# Substitutions in an antibody Fv against a RelE/StbE family toxin

The target was an addiction module toxin of the RelE/StbE family, from an uncultured archaeon.

Target sequence: MEYQIIWSIKAADQMRSFDRSVAKRIHEKVDQLYQNPERFVEKLVRYPYYRLRVGDYRVILDIKHESVRILILKVGHRSKIYER

Starting Fv, numbered sequentially along each chain: VH: EVQLVESGPALVKPTQTLTLTCSFSGFSLSTNNVAISWIRQPPGKALEWLALILQPEFENYITYSSSLKTRLTISKDTSKSQVVLTMTNMDPVDTATYYCAREVLAPYYFVYVADLWGRGTLVTVSS VL: QPVLTQPPSASGTPGQRVTISCSGSSSFDGKSPVSWYQQVPGTAPKLLIYGDDERPSGVPDRFSGSKSATSASLAISGLQSEDEADYYCAADTGSGGEYEVFGGGTKLTVL

A model of the two together, with the target as the first chain:
């Protein structure tokens, strides 16, 4: 089962704010989610979302199993990703 | 095969609401990472972006020009392969060619780019 | 509000190389990816360059893009009469609610 990965406008904007090498690393790790995403992500306890760790960065995502889609909701440094 | 076609009135009176429809074929919005945007161009002037819609089920996937956001509404019906733009309170300065365009996410650059444009439709706002 | 400034016109003769510049205000600073669009008079725009320097499929390699910290350039080598058009740069500013800002356009004349 191969998932379609869809980047939100917010997440795309956040990716453009990072150093190019960091953005490339995050993108490569997110691309690995297209098969068996649950091998790589942690389910968040208090929210209906998942987290992917990439070094000091975190990717917040939603997995839509019925429509076979992964929605990349936001991305940021671990010290800032949980801020409003 | 792959195309977008704008439709709507050629003439609108001041204060009226403009409704434009973008009909597209040869691609699907339901299974792809693809958005539809609206851009306008007043005669002899520069292009001006108006709105973009990616996934109608999530509000974070819709954005509007900040100066026009109170006048604009964008919606899409993936079952009909259509996107609709509504612009309220039209004024003669809104006379322009209105384009719809397909936006695709450029890998590694994380920018949506308009890789396919409709032919445009001229809307004249006059008494 | 960010502004993308282009020269209003440019010219060259067939076979020459011409460049069209695009510079931002202080808020531009060269970080946002730049796209370039060609518009033949009476037609819709067409994407030439995205991500500063990438060509979509079907765009000849005589079109190239580059970007520095403060400006972007579109270069056209081996200039042909069919290249006579208006050229627009565009960039996502990210702030103020504007997803994409277009430059004022450059009218290229092939002599």
């Amino acid at each position: 089962m191969e998932y379609q990965i869809i980047w939100s406008i917010k997440a795309a904007d956040q990716m453009r704010s990072f150093d190019r090498s960091v953005a490339k690393r995050i993108h490569e790790k997110v691309d690995q989610l297209y098969q068996n995403p649950e091998r790589f992500v942690e389910k968040l306890v208090r929210y209906p979302y998942y987290r992917l760790r990439v070094g000091d960065y975190r990717v917040i995502l939603d997995i839509k199993h019925e429509s076979v889609r992964i929605l990349i909701l936001k991305v940021g440094h671990r010290s800032k990703i949980y801020e409003r | 095969e792959v195309q977008l076609v704008e439709s709507g009135p050629a003439l609108v009176k001041p204060t009226q609401t403009l409704t434009l429809t973008c009909s597209f074929s040869g691609f699907s919005l339901s299974t792809n990472n693809v958005a539809i945007s609206w851009i306008r161009q007043p005669p002899g002037k520069a292009l001006e972006w108006l709105a973009l819609i990616l996934q109608p089920e999530f509000e974070n996937y819709i954005t509007y020009s900040s100066s026009l956001k109170t006048r604009l509404t964008i919606s899409k019906d993936t079952s009909k392969s259509q996107v609709v733009l509504t612009m309220t309170n039209m004024d003669p300065v809104d006379t322009a060619t209105y384009y719809c365009a397909r936006e695709v996410l450029a890998p590694y650059y994380f920018v949506y780019v308009a890789d396919l444009w409709g032919r445009g439709t001229l809307v004249t706002v006059s008494s | 509000q960010p502004v993308l400034t282009q020269p209003p016109s440019a010219s060259g003769t067939p076979g020459q190389r011409v460049t069209i510049s695009c510079s931002g205000s202080s808020s531009f600073d060269g970080k946002s990816p730049v796209s370039w669009y060609q518009q033949v008079p009476g037609t819709a725009p067409k994407l030439l360059i995205y991500g500063d320097d990438e060509r979509p499929s079907g765009v000849p390699d005589r079109f190239s893009g580059s970007k520095s910290a403060t400006s972007a350039s579109l270069a056209i080598s081996g200039l042909q009469s069919e290249d006579e058009a208006d050229y627009y740069c565009a960039a996502d500013t990210g702030s103020g609610g504007e997803y994409e800002v277009f430059g004022g356009g450059t009218k290229l004349t092939v002599l």

Every structure and outcome here came from computational prediction, and none from an assay.

## Heavy Y108T

Of the starting design and the heavy Y108T mutant, the better predicted binder was the starting design, which remained the current lead. Heavy Y108, in CDR-H3, had rested against H27 on a target helix. The mutant could not be placed reliably, so the loss of aromatic packing was only a possible explanation.

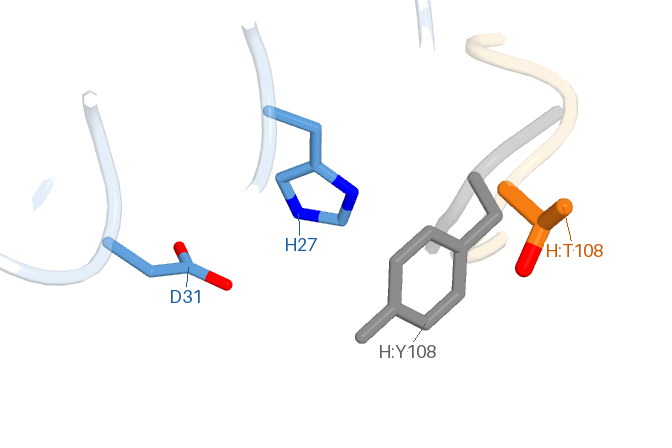
Heavy Y108T near target H27 and D31, with the old side chain gray, the new one orange and target residues blue. These views use one predicted model apiece and draw its polar contacts as dashes; the text follows the consensus of the predictions, so the two can differ.

## Light D92W

Predicted affinity following light D92W turned out higher, and the mutant became the current lead. In CDR-L3, light D92 had formed a salt bridge with target R16, which the tryptophan only grazed. Trading a charge pair for so faint a contact did not explain the gain.

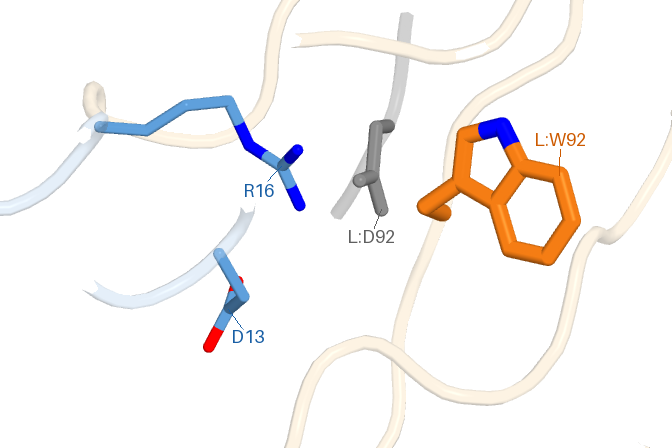
Light D92W with target D13 and R16.

## Heavy T31H/Y61I

Computed affinity after heavy T31H/Y61I stood below that of the current lead. In CDR-H1, heavy H31 packed against target Q4, which threonine had only brushed. In CDR-H2, heavy Y61 had lain on the target loop residue S8, whereas isoleucine met L71 on a target strand. Heavy S30 gained a backbone hydrogen bond to target R69, and heavy Y109 lost its packing on target R20. Neither substitution could be blamed separately.

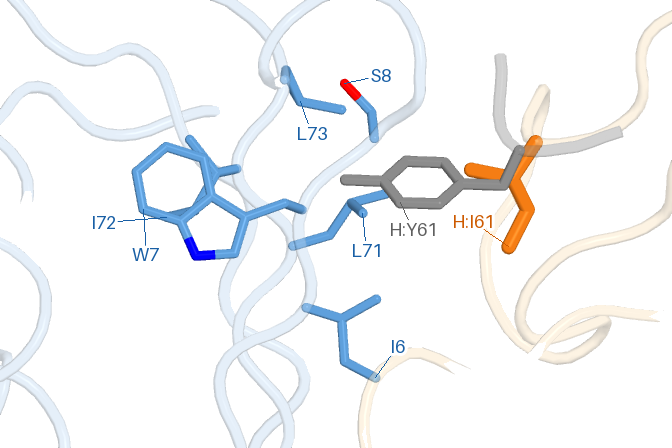
Heavy Y61I with target I6, W7, S8 and L71 to L73.

## Heavy V111Y

Against the target, the heavy V111Y mutant was predicted to perform worse than the current lead. This CDR-H3 valine had scarcely reached target R16, while tyrosine packed against it. An aromatic ring can pair well with arginine, so the added contact left the decline unexplained.

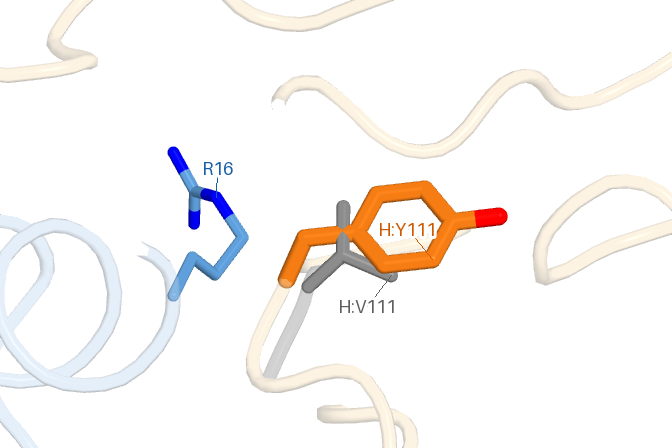
Heavy V111Y beside target R16.

## Heavy N33F

The heavy N33F mutant bound far worse in the prediction. In CDR-H1, heavy N33 had hydrogen-bonded to the backbone of target I5 and W7 and packed against target I6. No dependable pose emerged for the mutant. Phenylalanine has no side-chain donor or acceptor, so it probably could not replace the small amide along this strand.

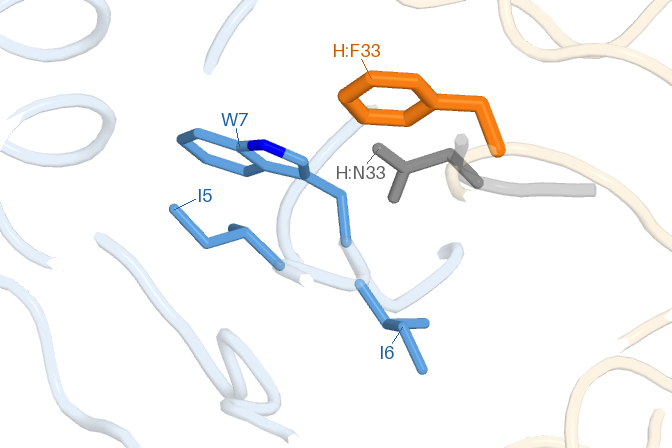
Heavy N33F with target I5, I6 and W7.

## Light K31L

Applied to the current lead, light K31L was about neutral for modelled binding and was not carried forward. The CDR-L1 lysine had skimmed target R16 and S17, and leucine found no lasting contact. Heavy Y109 also lost its packing on target R20. The lysine apparently contributed little in this design.

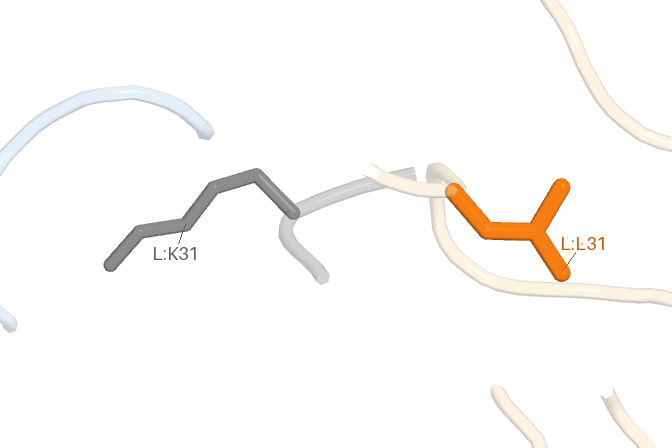
Light K31L, with the old binder laid onto the new pose and no target residue close enough to draw.

## Heavy Y112F

Between the current lead and the heavy Y112F mutant, the better predicted binder was the mutant, which took over as lead. In CDR-H3, heavy Y112 had hydrogen-bonded to the backbone of target W7. Without the hydroxyl, the ring packed against target I9, and the pose shifted. Heavy F58 gained packing on target I6 and S8, and heavy E59 on target S8, while heavy L105 came off target W7 and light P33 off target R16. A hydrophobic contact and a closer CDR-H2 fit plausibly outweighed those losses.

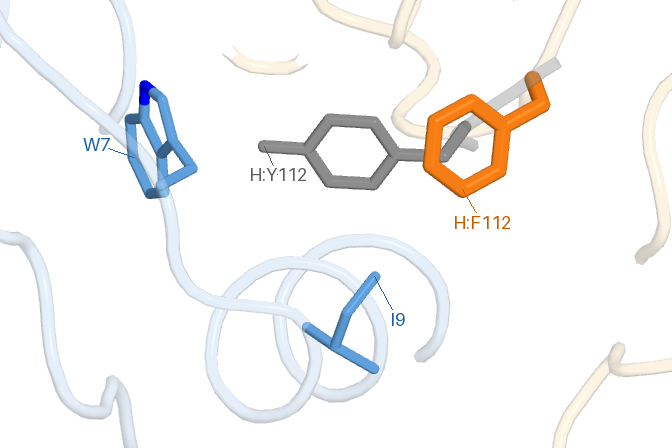
Heavy Y112F with target W7 and I9.

## Heavy F110G/light W92D

Predicted affinity following heavy F110G/light W92D came out far lower. In CDR-H3, heavy F110 had packed among target W7, A12, M15, R16 and H27, with a backbone hydrogen bond to R16. Glycine only brushed target A12 and R16. Light W92 had held no steady contact, and aspartate restored the salt bridge to target R16, but light G96 lost its backbone hydrogen bond to that arginine. Heavy L105 gained packing on target W7, and heavy P107 on target W7 and H27. The penalty could not be divided between the two substitutions.

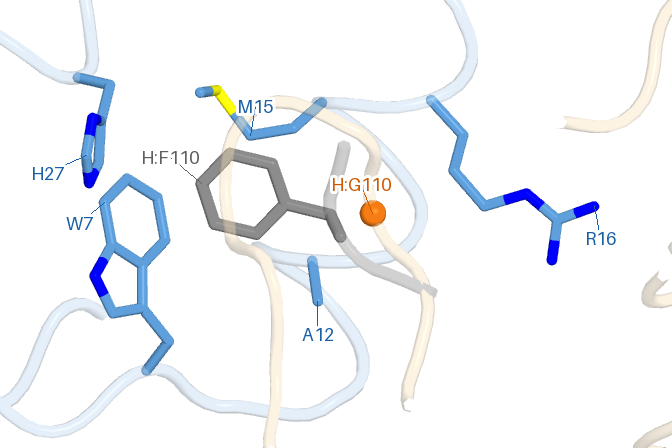
Heavy F110G with target W7, A12, M15, R16 and H27.

## Light G51Y

Modelled affinity after light G51Y stood far below that of the current lead. This CDR-L2 glycine had sat just within reach of target R20. A tyrosine may have been too bulky there, although the mutant's placement was too uncertain to show a clash.

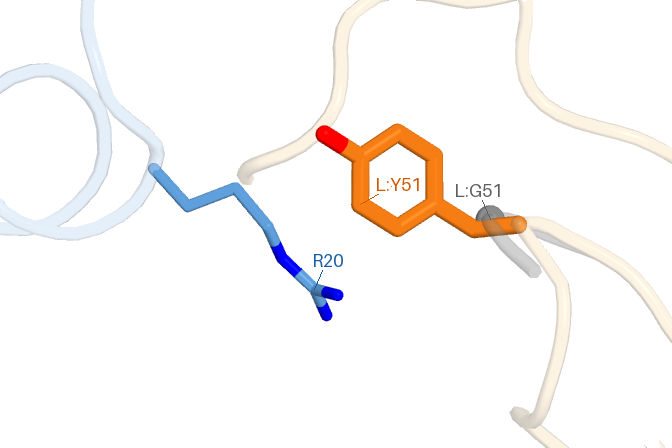
Light G51Y near target R20.

## Heavy T31S/L105F

The heavy T31S/L105F mutant was computed to perform far worse against the target than the current lead. Heavy T31 had made a backbone hydrogen bond to target Q4 and packed against target R69, whereas serine only grazed these and target I6. In CDR-H3, heavy L105 had contacted target A12, and phenylalanine reached target I9 as well. Either a looser hold on the strands or extra bulk against the helix could have been responsible.

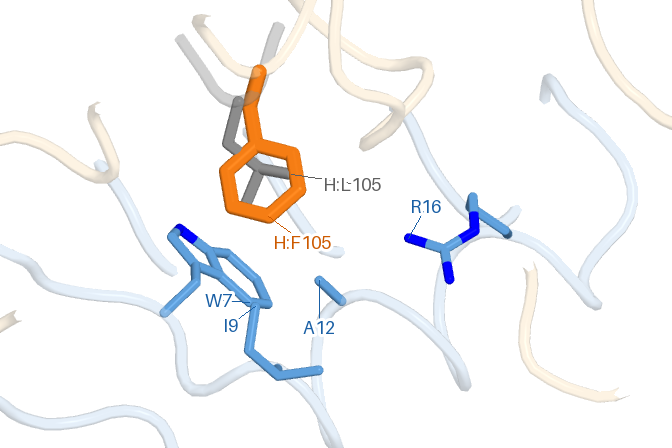
Heavy L105F with target W7, I9, A12 and R16.

## Heavy F58Q

For heavy F58Q, the prediction was much weaker binding. The CDR-H2 phenylalanine had covered target I6, S8 and L71, while glutamine lay against target K64 and L71. The pose moved, and heavy E59 lost both its packing on target I9 and its hydrogen bond to that residue's backbone. A flexible polar side chain seemed a poor match for this largely hydrophobic patch.

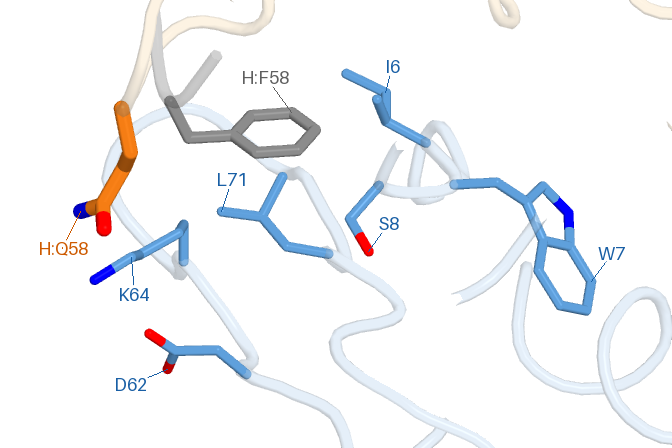
Heavy F58Q with target I6, W7, S8, D62, K64 and L71.

## Heavy E59L

Introduced into the current lead, heavy E59L strongly disfavored predicted binding. The CDR-H2 glutamate had packed against target S8 and I9 and hydrogen-bonded to the I9 backbone. Leucine kept no stable contact, suggesting that this site needed a polar group able to reach the backbone.

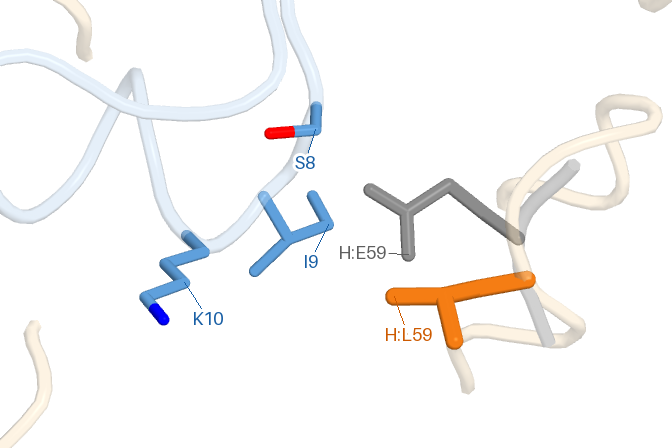
Heavy E59L with target S8, I9 and K10.

## Heavy T31V

Of the current lead and the heavy T31V mutant, neither was clearly the better predicted binder, so threonine stayed. Its backbone hydrogen bond to target Q4 and packing on target R69 gave way to glancing contacts with both. Those interactions thus appeared dispensable, which cast suspicion on heavy L105F in the earlier pair, though serine was never tested alone.

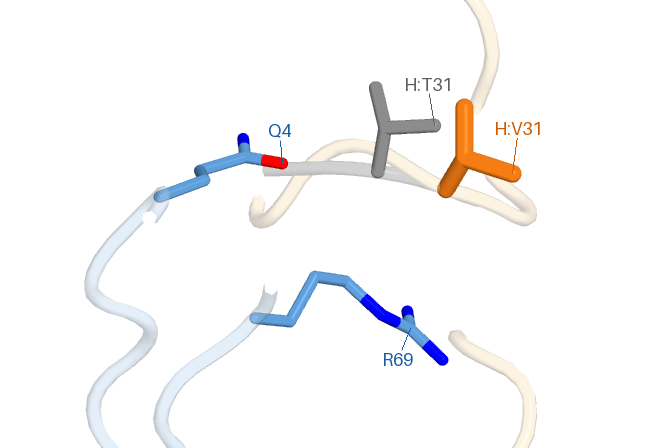
Heavy T31V with target Q4 and R69.

## Heavy F58T

Computed affinity following heavy F58T turned out far lower. Threonine kept the contact with target L71 but not those with target I6 and S8. Heavy N33 also lost its packing on target I6, and heavy F112 on target I9. As with glutamine, removing the broad ring seemed to loosen neighboring contacts too.

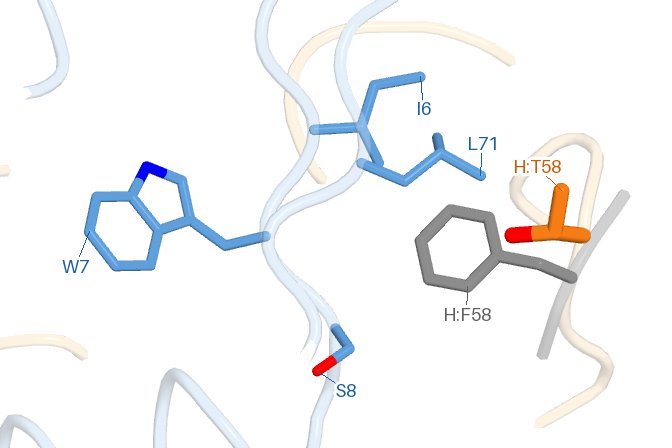
Heavy F58T with target I6, W7, S8 and L71.

## Heavy E59H

Expected affinity after heavy E59H fell far below that of the current lead. No trustworthy pose showed what replaced the glutamate's contacts with target S8 and I9. Histidine can form hydrogen bonds, so this result and the leucine one together suggested a need for glutamate's particular reach or charge.

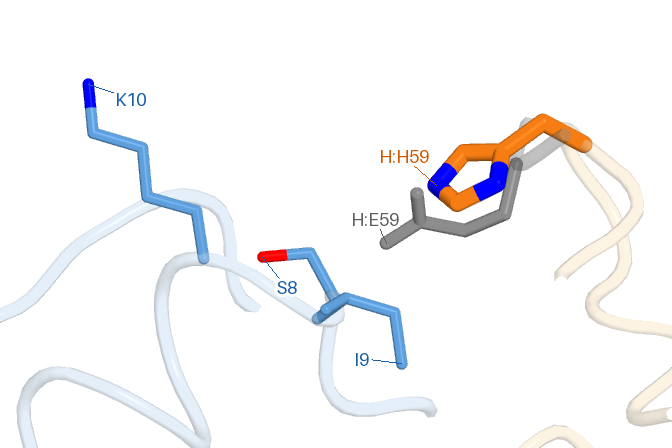
Heavy E59H with target S8, I9 and K10.

## Heavy Y108T/F110G

Against the target, the heavy Y108T/F110G mutant was predicted to perform far better than the current lead, and replaced it. Heavy Y108 had lain against target K24, H27 and E28. Threonine packed against target A23 and K24 and hydrogen-bonded to target H27. Heavy G110 gave up the phenylalanine's extensive packing but kept the backbone hydrogen bond to target R16. Heavy L105 gained contact with target W7, and heavy P107 with target W7 and H27, while heavy Y109 lost a hydrogen bond to target R20.

Both substitutions had appeared in losing mutants, heavy Y108T alone in the starting design and heavy F110G alongside light W92D. Removing both rings may have let CDR-H3 settle more closely against the target. The backgrounds differed, however, so this cooperation remained an inference, and neither substitution could take sole credit.

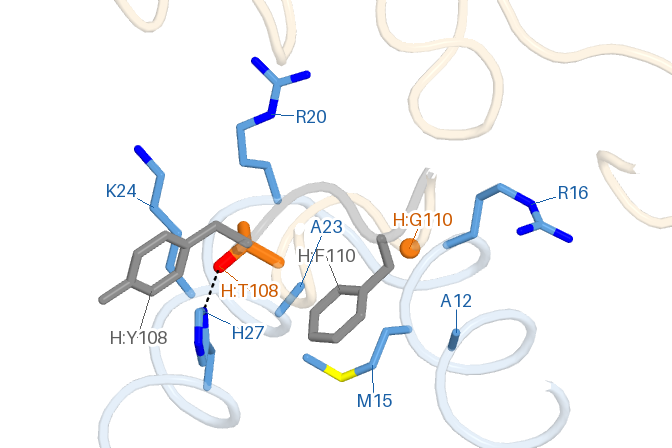
Heavy Y108T/F110G with target A12, M15, R16, R20, A23, K24 and H27.

## Heavy P107W

The heavy P107W mutant bound the target far worse, as modelled. The CDR-H3 proline had nestled against target W7 and H27, and the mutant could not be positioned with confidence. Tryptophan may have overfilled that space or removed a backbone constraint that shaped the loop.

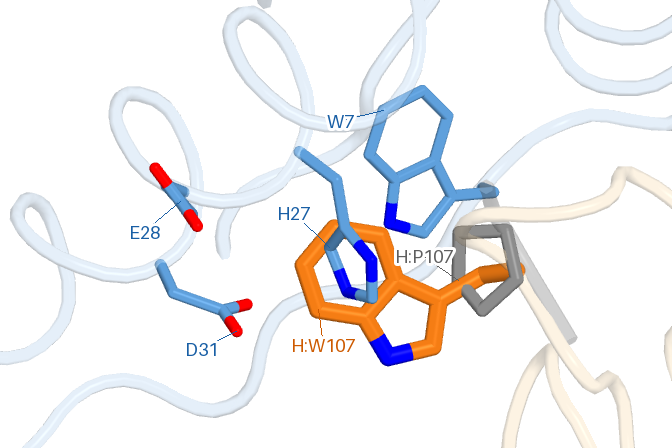
Heavy P107W laid onto the earlier design's pose, with target W7, H27, E28 and D31.

## The final design

The best design carried heavy Y108T/F110G/Y112F and light D92W. It was predicted to bind far better than the starting Fv, and its interface was modelled with confidence.

Final sequence: VH: EVQLVESGPALVKPTQTLTLTCSFSGFSLSTNNVAISWIRQPPGKALEWLALILQPEFENYITYSSSLKTRLTISKDTSKSQVVLTMTNMDPVDTATYYCAREVLAPTYGVFVADLWGRGTLVTVSS VL: QPVLTQPPSASGTPGQRVTISCSGSSSFDGKSPVSWYQQVPGTAPKLLIYGDDERPSGVPDRFSGSKSATSASLAISGLQSEDEADYYCAAWTGSGGEYEVFGGGTKLTVL

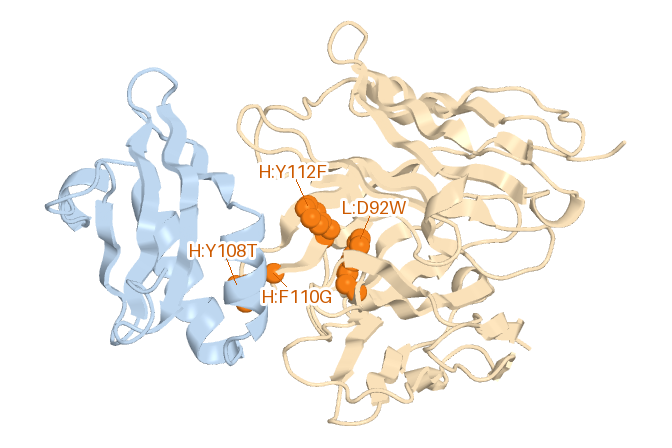
The whole final complex, with the target pale blue, the binder pale orange and side chains that differ from the start as orange spheres.

## What the predictions favored

Along the target's strands and the adjoining S8 and I9, the predictions favored a small amide at heavy 33 to bond with the target W7 backbone, an aromatic ring at heavy 58 over target I6 and L71, and glutamate at heavy 59 to reach the target I9 backbone. Every replacement tried at these positions carried a large predicted cost. Phenylalanine was preferred to tyrosine at heavy 112, where it joined heavy L54 and Y61 around target I9.

On the helical surface, the predictions favored compact CDR-H3 residues: proline at heavy 107 against target W7 and H27, and threonine at heavy 108 together with glycine at heavy 110. Heavy L105 covered target W7 and A12, and heavy Y109 lay on target R20. Target R16 was held by backbone hydrogen bonds with heavy G110 and light G96, and tryptophan was preferred to a salt-bridging aspartate at light 92 for no evident structural reason. Salt bridges from heavy E57 to target R69 and light D52 to target R20 were present but never probed.

Heavy 31 tolerated valine and light 31 tolerated leucine. The predictions argued against introducing large aromatics at heavy 33, 107 and 111, at light 51 and possibly at heavy 105, and against assuming that more contact meant better binding.